Mutating a nanobody against a Pedobacter LuxR-type protein

An arginine stood on a helix of the target, with leucines and an aspartate as close neighbours and a set of strands nearby. The target was an HTH luxR-type domain-containing protein from Pedobacter, possibly represented here by a single domain, and the binder was a nanobody of 115 residues. All structures and changes in binding were predicted computationally, and none was confirmed by measurement.

Target sequence: MNEPGFQLSYFTRLKLSASEEWRWYSSSLKILARDAQNNVSHVLIYSFPMQLDANVKRKLERLQADQLFMLRHADRFDTLTSREREILQHQASGKTAQESADALFISEQTVKTHRKNIRAKLDSPSLPVLFQFARAFDLV

Starting nanobody: EVQLVESGGGLVQAGESLRLSCAASGSLLTALEVGWYRQPPGKQREGVAAIAFFLGTEYAESVKGRFAISKANAKNTVYLQMNSLRPEDTAVYYCKVITLNGNYWGQGTQVTVSS

The two are predicted to dock like this:
Amino acid sequence: MNEPGFQLSYFTRLKLSASEEWRWYSSSLKILARDAQNNVSHVLIYSFPMQLDANVKRKLERLQADQLFMLRHADRFDTLTSREREILQHQASGKTAQESADALFISEQTVKTHRKNIRAKLDSPSLPVLFQFARAFDLV
Amino acid sequence: EVQLVESGGGLVQAGESLRLSCAASGSLLTALEVGWYRQPPGKQREGVAAIAFFLGTEYAESVKGRFAISKANAKNTVYLQMNSLRPEDTAVYYCKVITLNGNYWGQGTQVTVSS
Repeated sequence: MNEPGFQLSYFTRLKLSASEEWRWYSSSLKILARDAQNNVSHVLIYSFPMQLDANVKRKLERLQADQLFMLRHADRFDTLTSREREILQHQASGKTAQESADALFISEQTVKTHRKNIRAKLDSPSLPVLFQFARAFDLV
Repeated sequence: EVQLVESGGGLVQAGESLRLSCAASGSLLTALEVGWYRQPPGKQREGVAAIAFFLGTEYAESVKGRFAISKANAKNTVYLQMNSLRPEDTAVYYCKVITLNGNYWGQGTQVTVSS
């Protein structure tokens, strides 16, 4: 039996039967066991229904979208260097290339080169998608 | 570590169907997401269909009603049934699996739809 380990907490919508409405749940997933190849073999999932007002519901929908985005795009995001993550953080926080350059003690041209490399590594995202990277990976 | 091998691609005429398979070297029971992506010639890789643990089944708008994703856990295999194929569906199709141990991609299989 594997020792207790990784635990993932998340929010999800579930429909317990075809006749019921979708409801939000606070859920946790815990790895209980791994096989001989270190692959996950057993998990425990527990879920609790939530009472949500409209403002909280909108925030949870955004969080869920960002969590799924993070899971789907982790491989590309992991190719960014620490400096590239700093520059993406600055861009997503509204800094100009010059302001970012000043904060990092580098040239504006170096920031622009980093911005170009970031876009290439993240598969040339649109500006909203670029900011979603920053949000989903907790840079802002 | 999970290895993924796609199969079922090929050359077909517009309006025909294909079924892609993605065989995994390990169990898919605890996968957080299984899905299919495609890369059309000269374009960026794009999502096609997914079964996400958190969200259920999702499809790109361009394939809704024509494609169906499924997972056979006993066979550790993900399928993509592609019906009413169009020339714009021409692409290399990739299987992707998200697990608690990491994200895994297949090598890809070519689908070519002639008019």

Residues were numbered sequentially along each chain, without an antibody numbering scheme. Each variant was made from the best design so far, called the working design, and compared with it.

A50G removed a methyl group from CDR2 of the nanobody. The starting design could not be placed reliably on the target, so the alanine had no known partners. Binding under A50G was predicted to be impaired. The variant also lacked a dependable pose, leaving no contacts to explain the result, and alanine stayed.

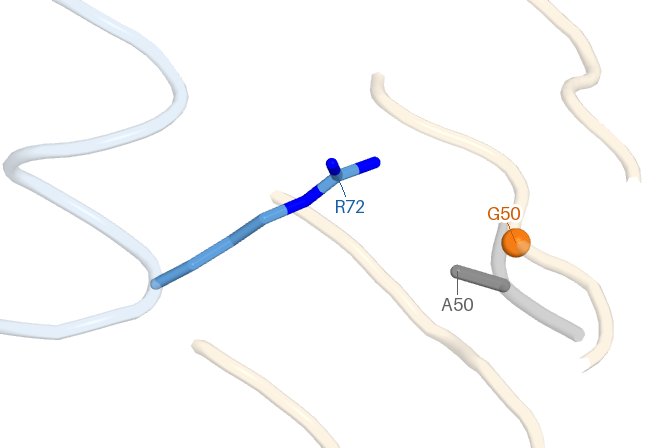
A50G is shown near target R72, with the old side chain in gray, the new one in orange and the target in blue. Here and below, any dashes link polar atoms that lie close in one sampled model; a bond that most other predictions lack is treated as absent in the text.

N101W put a large aromatic ring in place of a small CDR3 amide whose contacts were likewise unknown. The mutation was predicted to be detrimental to binding and was dropped. The placement remained too uncertain to suggest why.

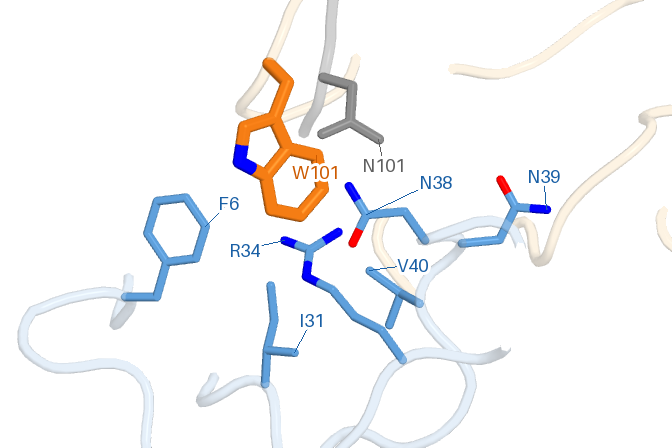
N101W is shown with target F6, I31, R34, N38, N39 and V40.

L32Y exchanged a CDR1 leucine, again without assignable partners, for tyrosine. The predicted outcome was a loss of affinity. No trustworthy complex emerged to account for it, and leucine was retained.

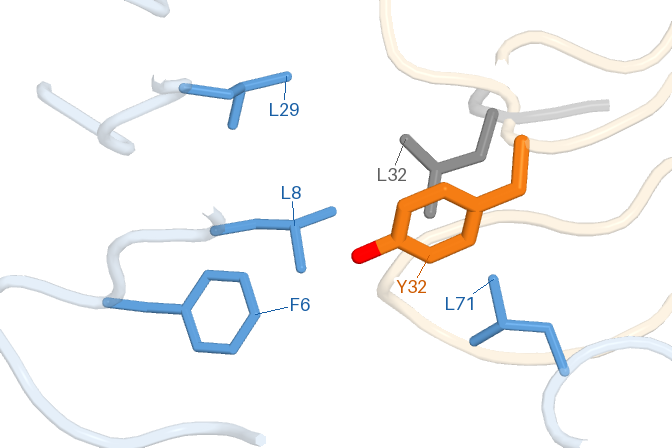
L32Y is shown with target F6, L8, L29 and L71.

K96W replaced a lysine at the base of CDR3, its contacts still undefined, with a bulky, uncharged side chain. Modelled binding was impaired, and lysine was kept. With the pose unresolved, lost charge could not be told apart from added bulk as a cause.

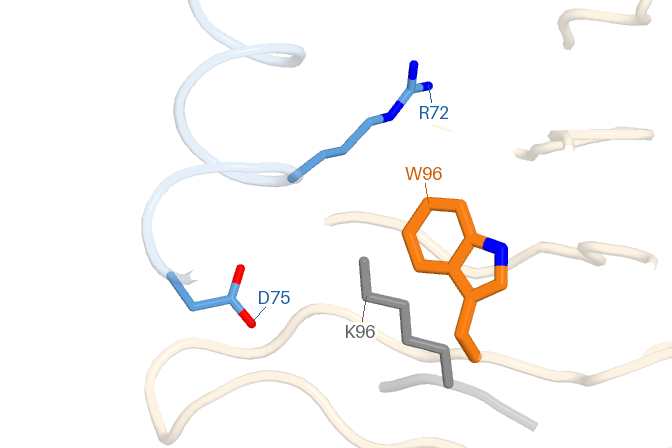
K96W is shown with target R72 and D75.

L55I moved the branch point of a CDR2 side chain one carbon closer to the backbone. The leucine had no established contacts. The mutation was predicted to be beneficial, and this variant became the working design. The nanobody now took a well-defined pose, with I55 resting against target Q64 and L68. The β-branched residue may have steadied the loop or fitted the helix better, although there was no reliable earlier pose for comparison.

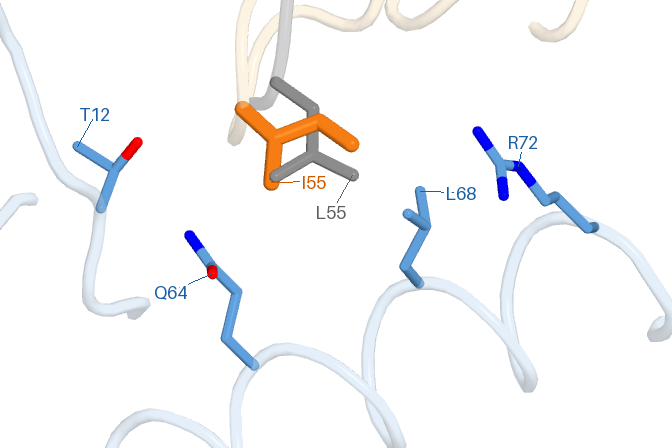
L55I is shown with target T12, Q64, L68 and R72.

F54L changed the neighbouring CDR2 residue. The phenylalanine ring had lain against target L8, Y10 and L71, while its backbone hydrogen-bonded to T12 and Q64. The predicted outcome was a gain of affinity, and the mutation was carried forward. Leucine kept the backbone bonds and the contact with target Y10, but traded L8 and L71 for Q67 and L68. Elsewhere, binder T30 gained a hydrogen bond to the backbone of target V40, while binder L32 and F53 lost touch with target L71 and I45, respectively. The smaller side chain probably sat more comfortably between strand and helix.

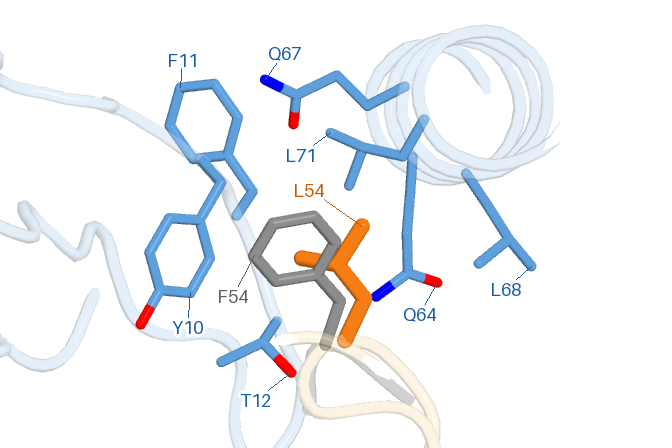
F54L is shown with target Y10, T12, Q64, Q67, L68 and L71.

N103R introduced a long, positive side chain into CDR3, where asparagine had hydrogen-bonded to the backbone of target L71 and leaned on D75. Predicted binding was severely impaired, and the variant was discarded. It no longer had a credible pose. An arginine near an aspartate could in principle have formed a salt bridge, but a bond to the backbone demands a particular reach, which the short amide probably supplied.

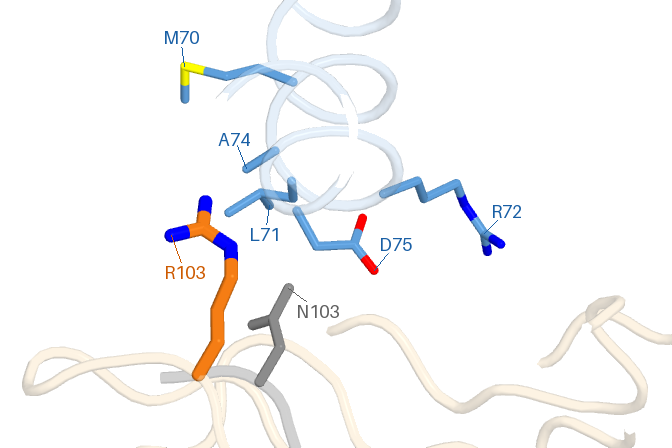
N103R is shown with target L71, R72, A74 and D75.

N101K placed a positive charge where the binder's asparagine had hydrogen-bonded to target R34, N39 and the backbone of N38. The mutation was predicted to be strongly detrimental and was not kept. The nanobody again could not be positioned with confidence. Repulsion from target R34 was a plausible cause, along with the inability of a charged lysine side chain to accept hydrogen bonds.

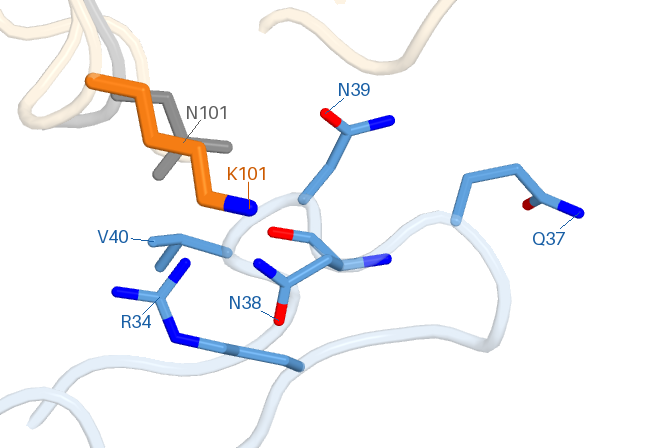
N101K, laid onto the earlier design's pose, is shown with target R34, N38 and N39.

F53H substituted a smaller, more polar ring for a CDR2 phenylalanine that touched target Y10. The prediction was essentially no change in affinity, so the working design stood. Histidine gave up the Y10 contact, and its backbone bonded to target T12. Binder L54 also reached target L71, while binder N101 lost its bond to the backbone of target N38. These gains and losses may have roughly cancelled.

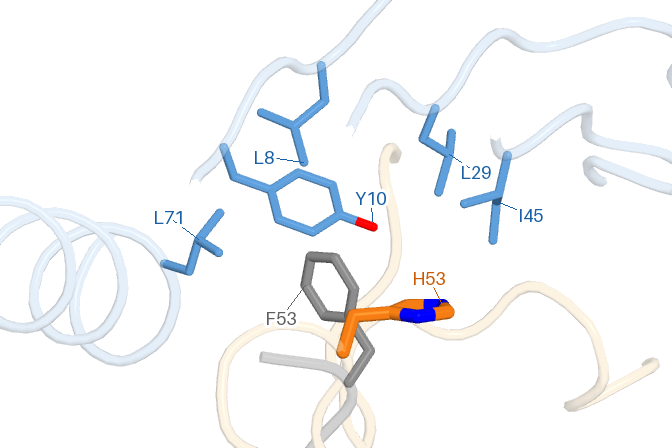
F53H is shown with target L8, Y10, I45 and L71.

L29Q/N101D combined mutations in CDR1 and CDR3. Binder L29 had made no consistent contact, whereas N101 had bonded to target R34, N39 and the N38 backbone. Binding was predicted to be improved, and both mutations entered the working design. Q29 also found no steady partner, while D101 replaced the amide's hydrogen bonds with a salt bridge to target R34. A short, negative side chain facing an arginine offered the likeliest explanation, consistent with the poorer results for tryptophan and lysine. Neither mutation was tried alone, however, so the credit could not be assigned.

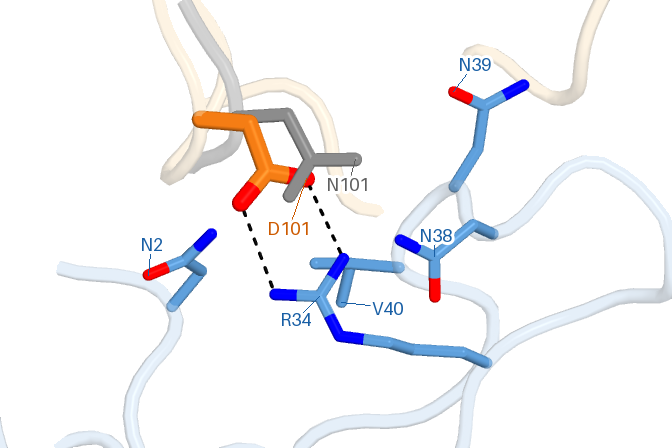
N101D is shown with target R34, N38, N39 and V40.

L54F/L100F restored the ring at binder position 54 and added another in CDR3. L54 had contacted target Y10, Q67 and L68, and L100 had nestled among target F6, L29, I31 and V40. The pair was predicted to be detrimental, and both leucines stayed. F100 kept those neighbours and added target V43. F54 shifted back to target L8, Y10 and L71, keeping its backbone bond to T12 but losing that to Q64. Binder F53 regained target I45, but binder E1 lost a backbone bond to target N39, and binder T30 parted from V43. The earlier comparison at position 54 suggested that phenylalanine there contributed to the loss, while the effect of L100F remained open.

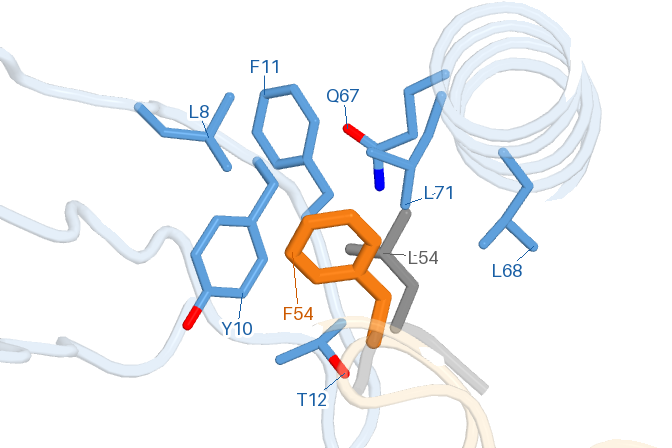
L54F is shown with target L8, Y10, T12, Q67, L68 and L71.

L32Y/I98L altered a CDR1 leucine that only grazed target L8, L29 and L71, together with a CDR3 isoleucine that lay against target R72. The predicted outcome was a large loss of affinity, and neither mutation was retained. No reliable pose remained. Tyrosine, which had also fared poorly alone in the starting design, may have been too large, but altered packing against R72 could have mattered as well.

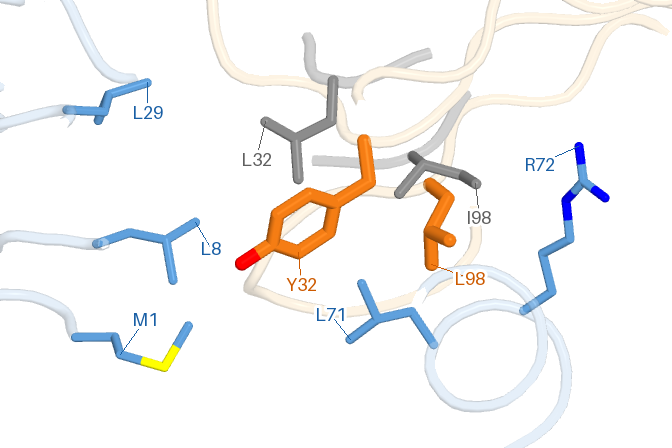
L32Y/I98L is shown with target L8, L29, L71 and R72.

E33L removed the charge from a CDR1 glutamate that both pressed against target R72 and formed a salt bridge with it. Computed binding was greatly impaired, and glutamate was kept. The variant had no convincing placement. Leucine could have offered nonpolar contact to the arginine's stem but nothing to its charged tip, which suggested that the salt bridge helped anchor the complex.

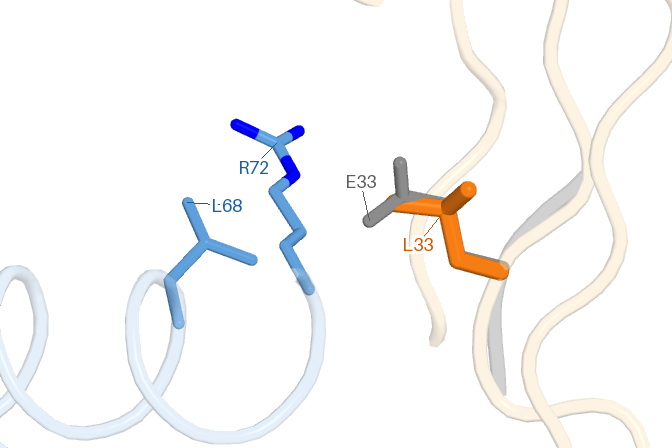
E33L, laid onto the earlier design's pose, is shown with target L68 and R72.

F53L put an aliphatic side chain in place of the CDR2 ring that rested on target Y10. The mutation was predicted to be beneficial and joined the working design. Leucine preserved the Y10 contact, while binder L32 now settled against target L8 and binder L54 added target L71. Less bulk may have let these neighbours close in. Histidine had also brought L54 to L71 but had given up Y10, perhaps explaining why it merely broke even.

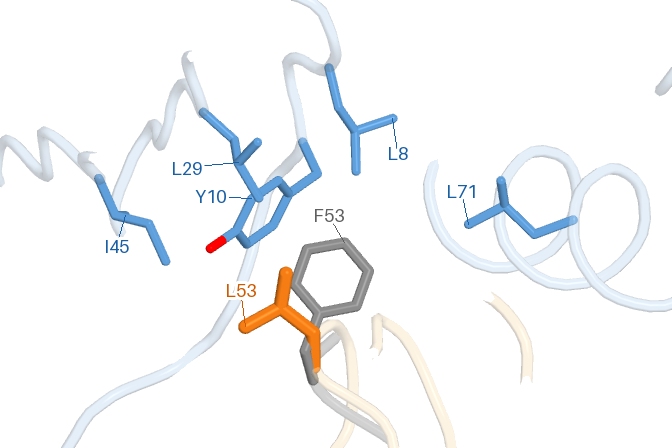
F53L is shown with target L8, Y10, I45 and L71.

L54W enlarged the binder leucine that now touched target Y10, Q67, L68 and L71 and made backbone bonds to T12 and Q64. The predicted outcome was a large loss of affinity, and leucine remained. Tryptophan kept those bonds and lay against target L8, Y10, Q64 and L71, leaving Q67 and L68. Binder L53 picked up target I45, but binder L32 lost target L8, and framework W105 lost its hydrogen bond to target D75. Like phenylalanine, the ring reached toward L8 at the expense of Q67 and L68, and its bulk probably disturbed the wider interface.

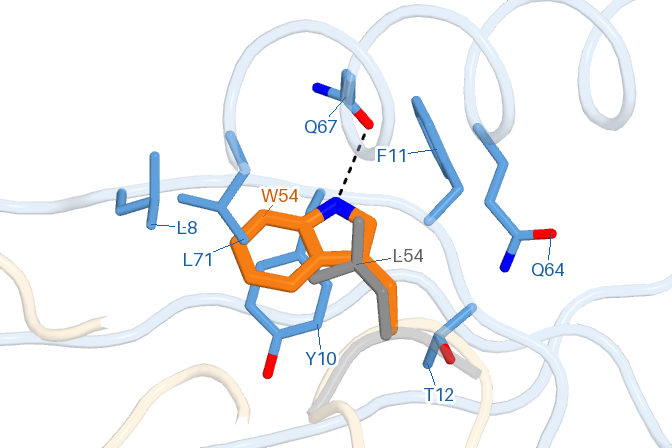
L54W is shown with target L8, Y10, T12, Q64, Q67 and L71.

The best design overall carried L29Q/F53L/F54L/L55I/N101D. It was predicted to bind far better than the starting nanobody, with a confidently modelled interface.

Final nanobody: EVQLVESGGGLVQAGESLRLSCAASGSLQTALEVGWYRQPPGKQREGVAAIALLIGTEYAESVKGRFAISKANAKNTVYLQMNSLRPEDTAVYYCKVITLDGNYWGQGTQVTVSS

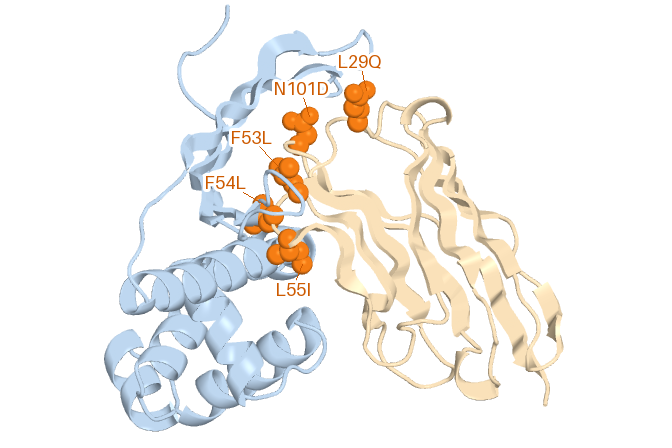
The final complex is shown with the target in pale blue, the binder in pale orange and the side chains that differ from the start as orange spheres.

Taken together, the predictions favored a binder that met the target's arginines with acidic side chains. Binder E33 and E58 formed salt bridges with target R72, against which I98 also rested, and binder D101 paired with target R34. Of these, only the acid at position 33 was tested in isolation. A short amide was favored at binder position 103, bonding to the backbone of target L71. Further hydrogen bonds ran from binder T30, Q44 and K96 to the target backbone and from W105 to target D75.

For the nonpolar surface, the predictions favored medium-sized aliphatic residues: leucines at binder positions 53 and 54 against target Y10, with L54 also reaching the helix, and isoleucine at 55 against target L68. Leucines at 32 and 100 covered the target's strands. The changes to avoid, by the same predictions, were aromatic rings at 32 and 54, tryptophan at 96 or 101, glycine at 50, long positive side chains at 101 or 103, and loss of the negative charge at 33.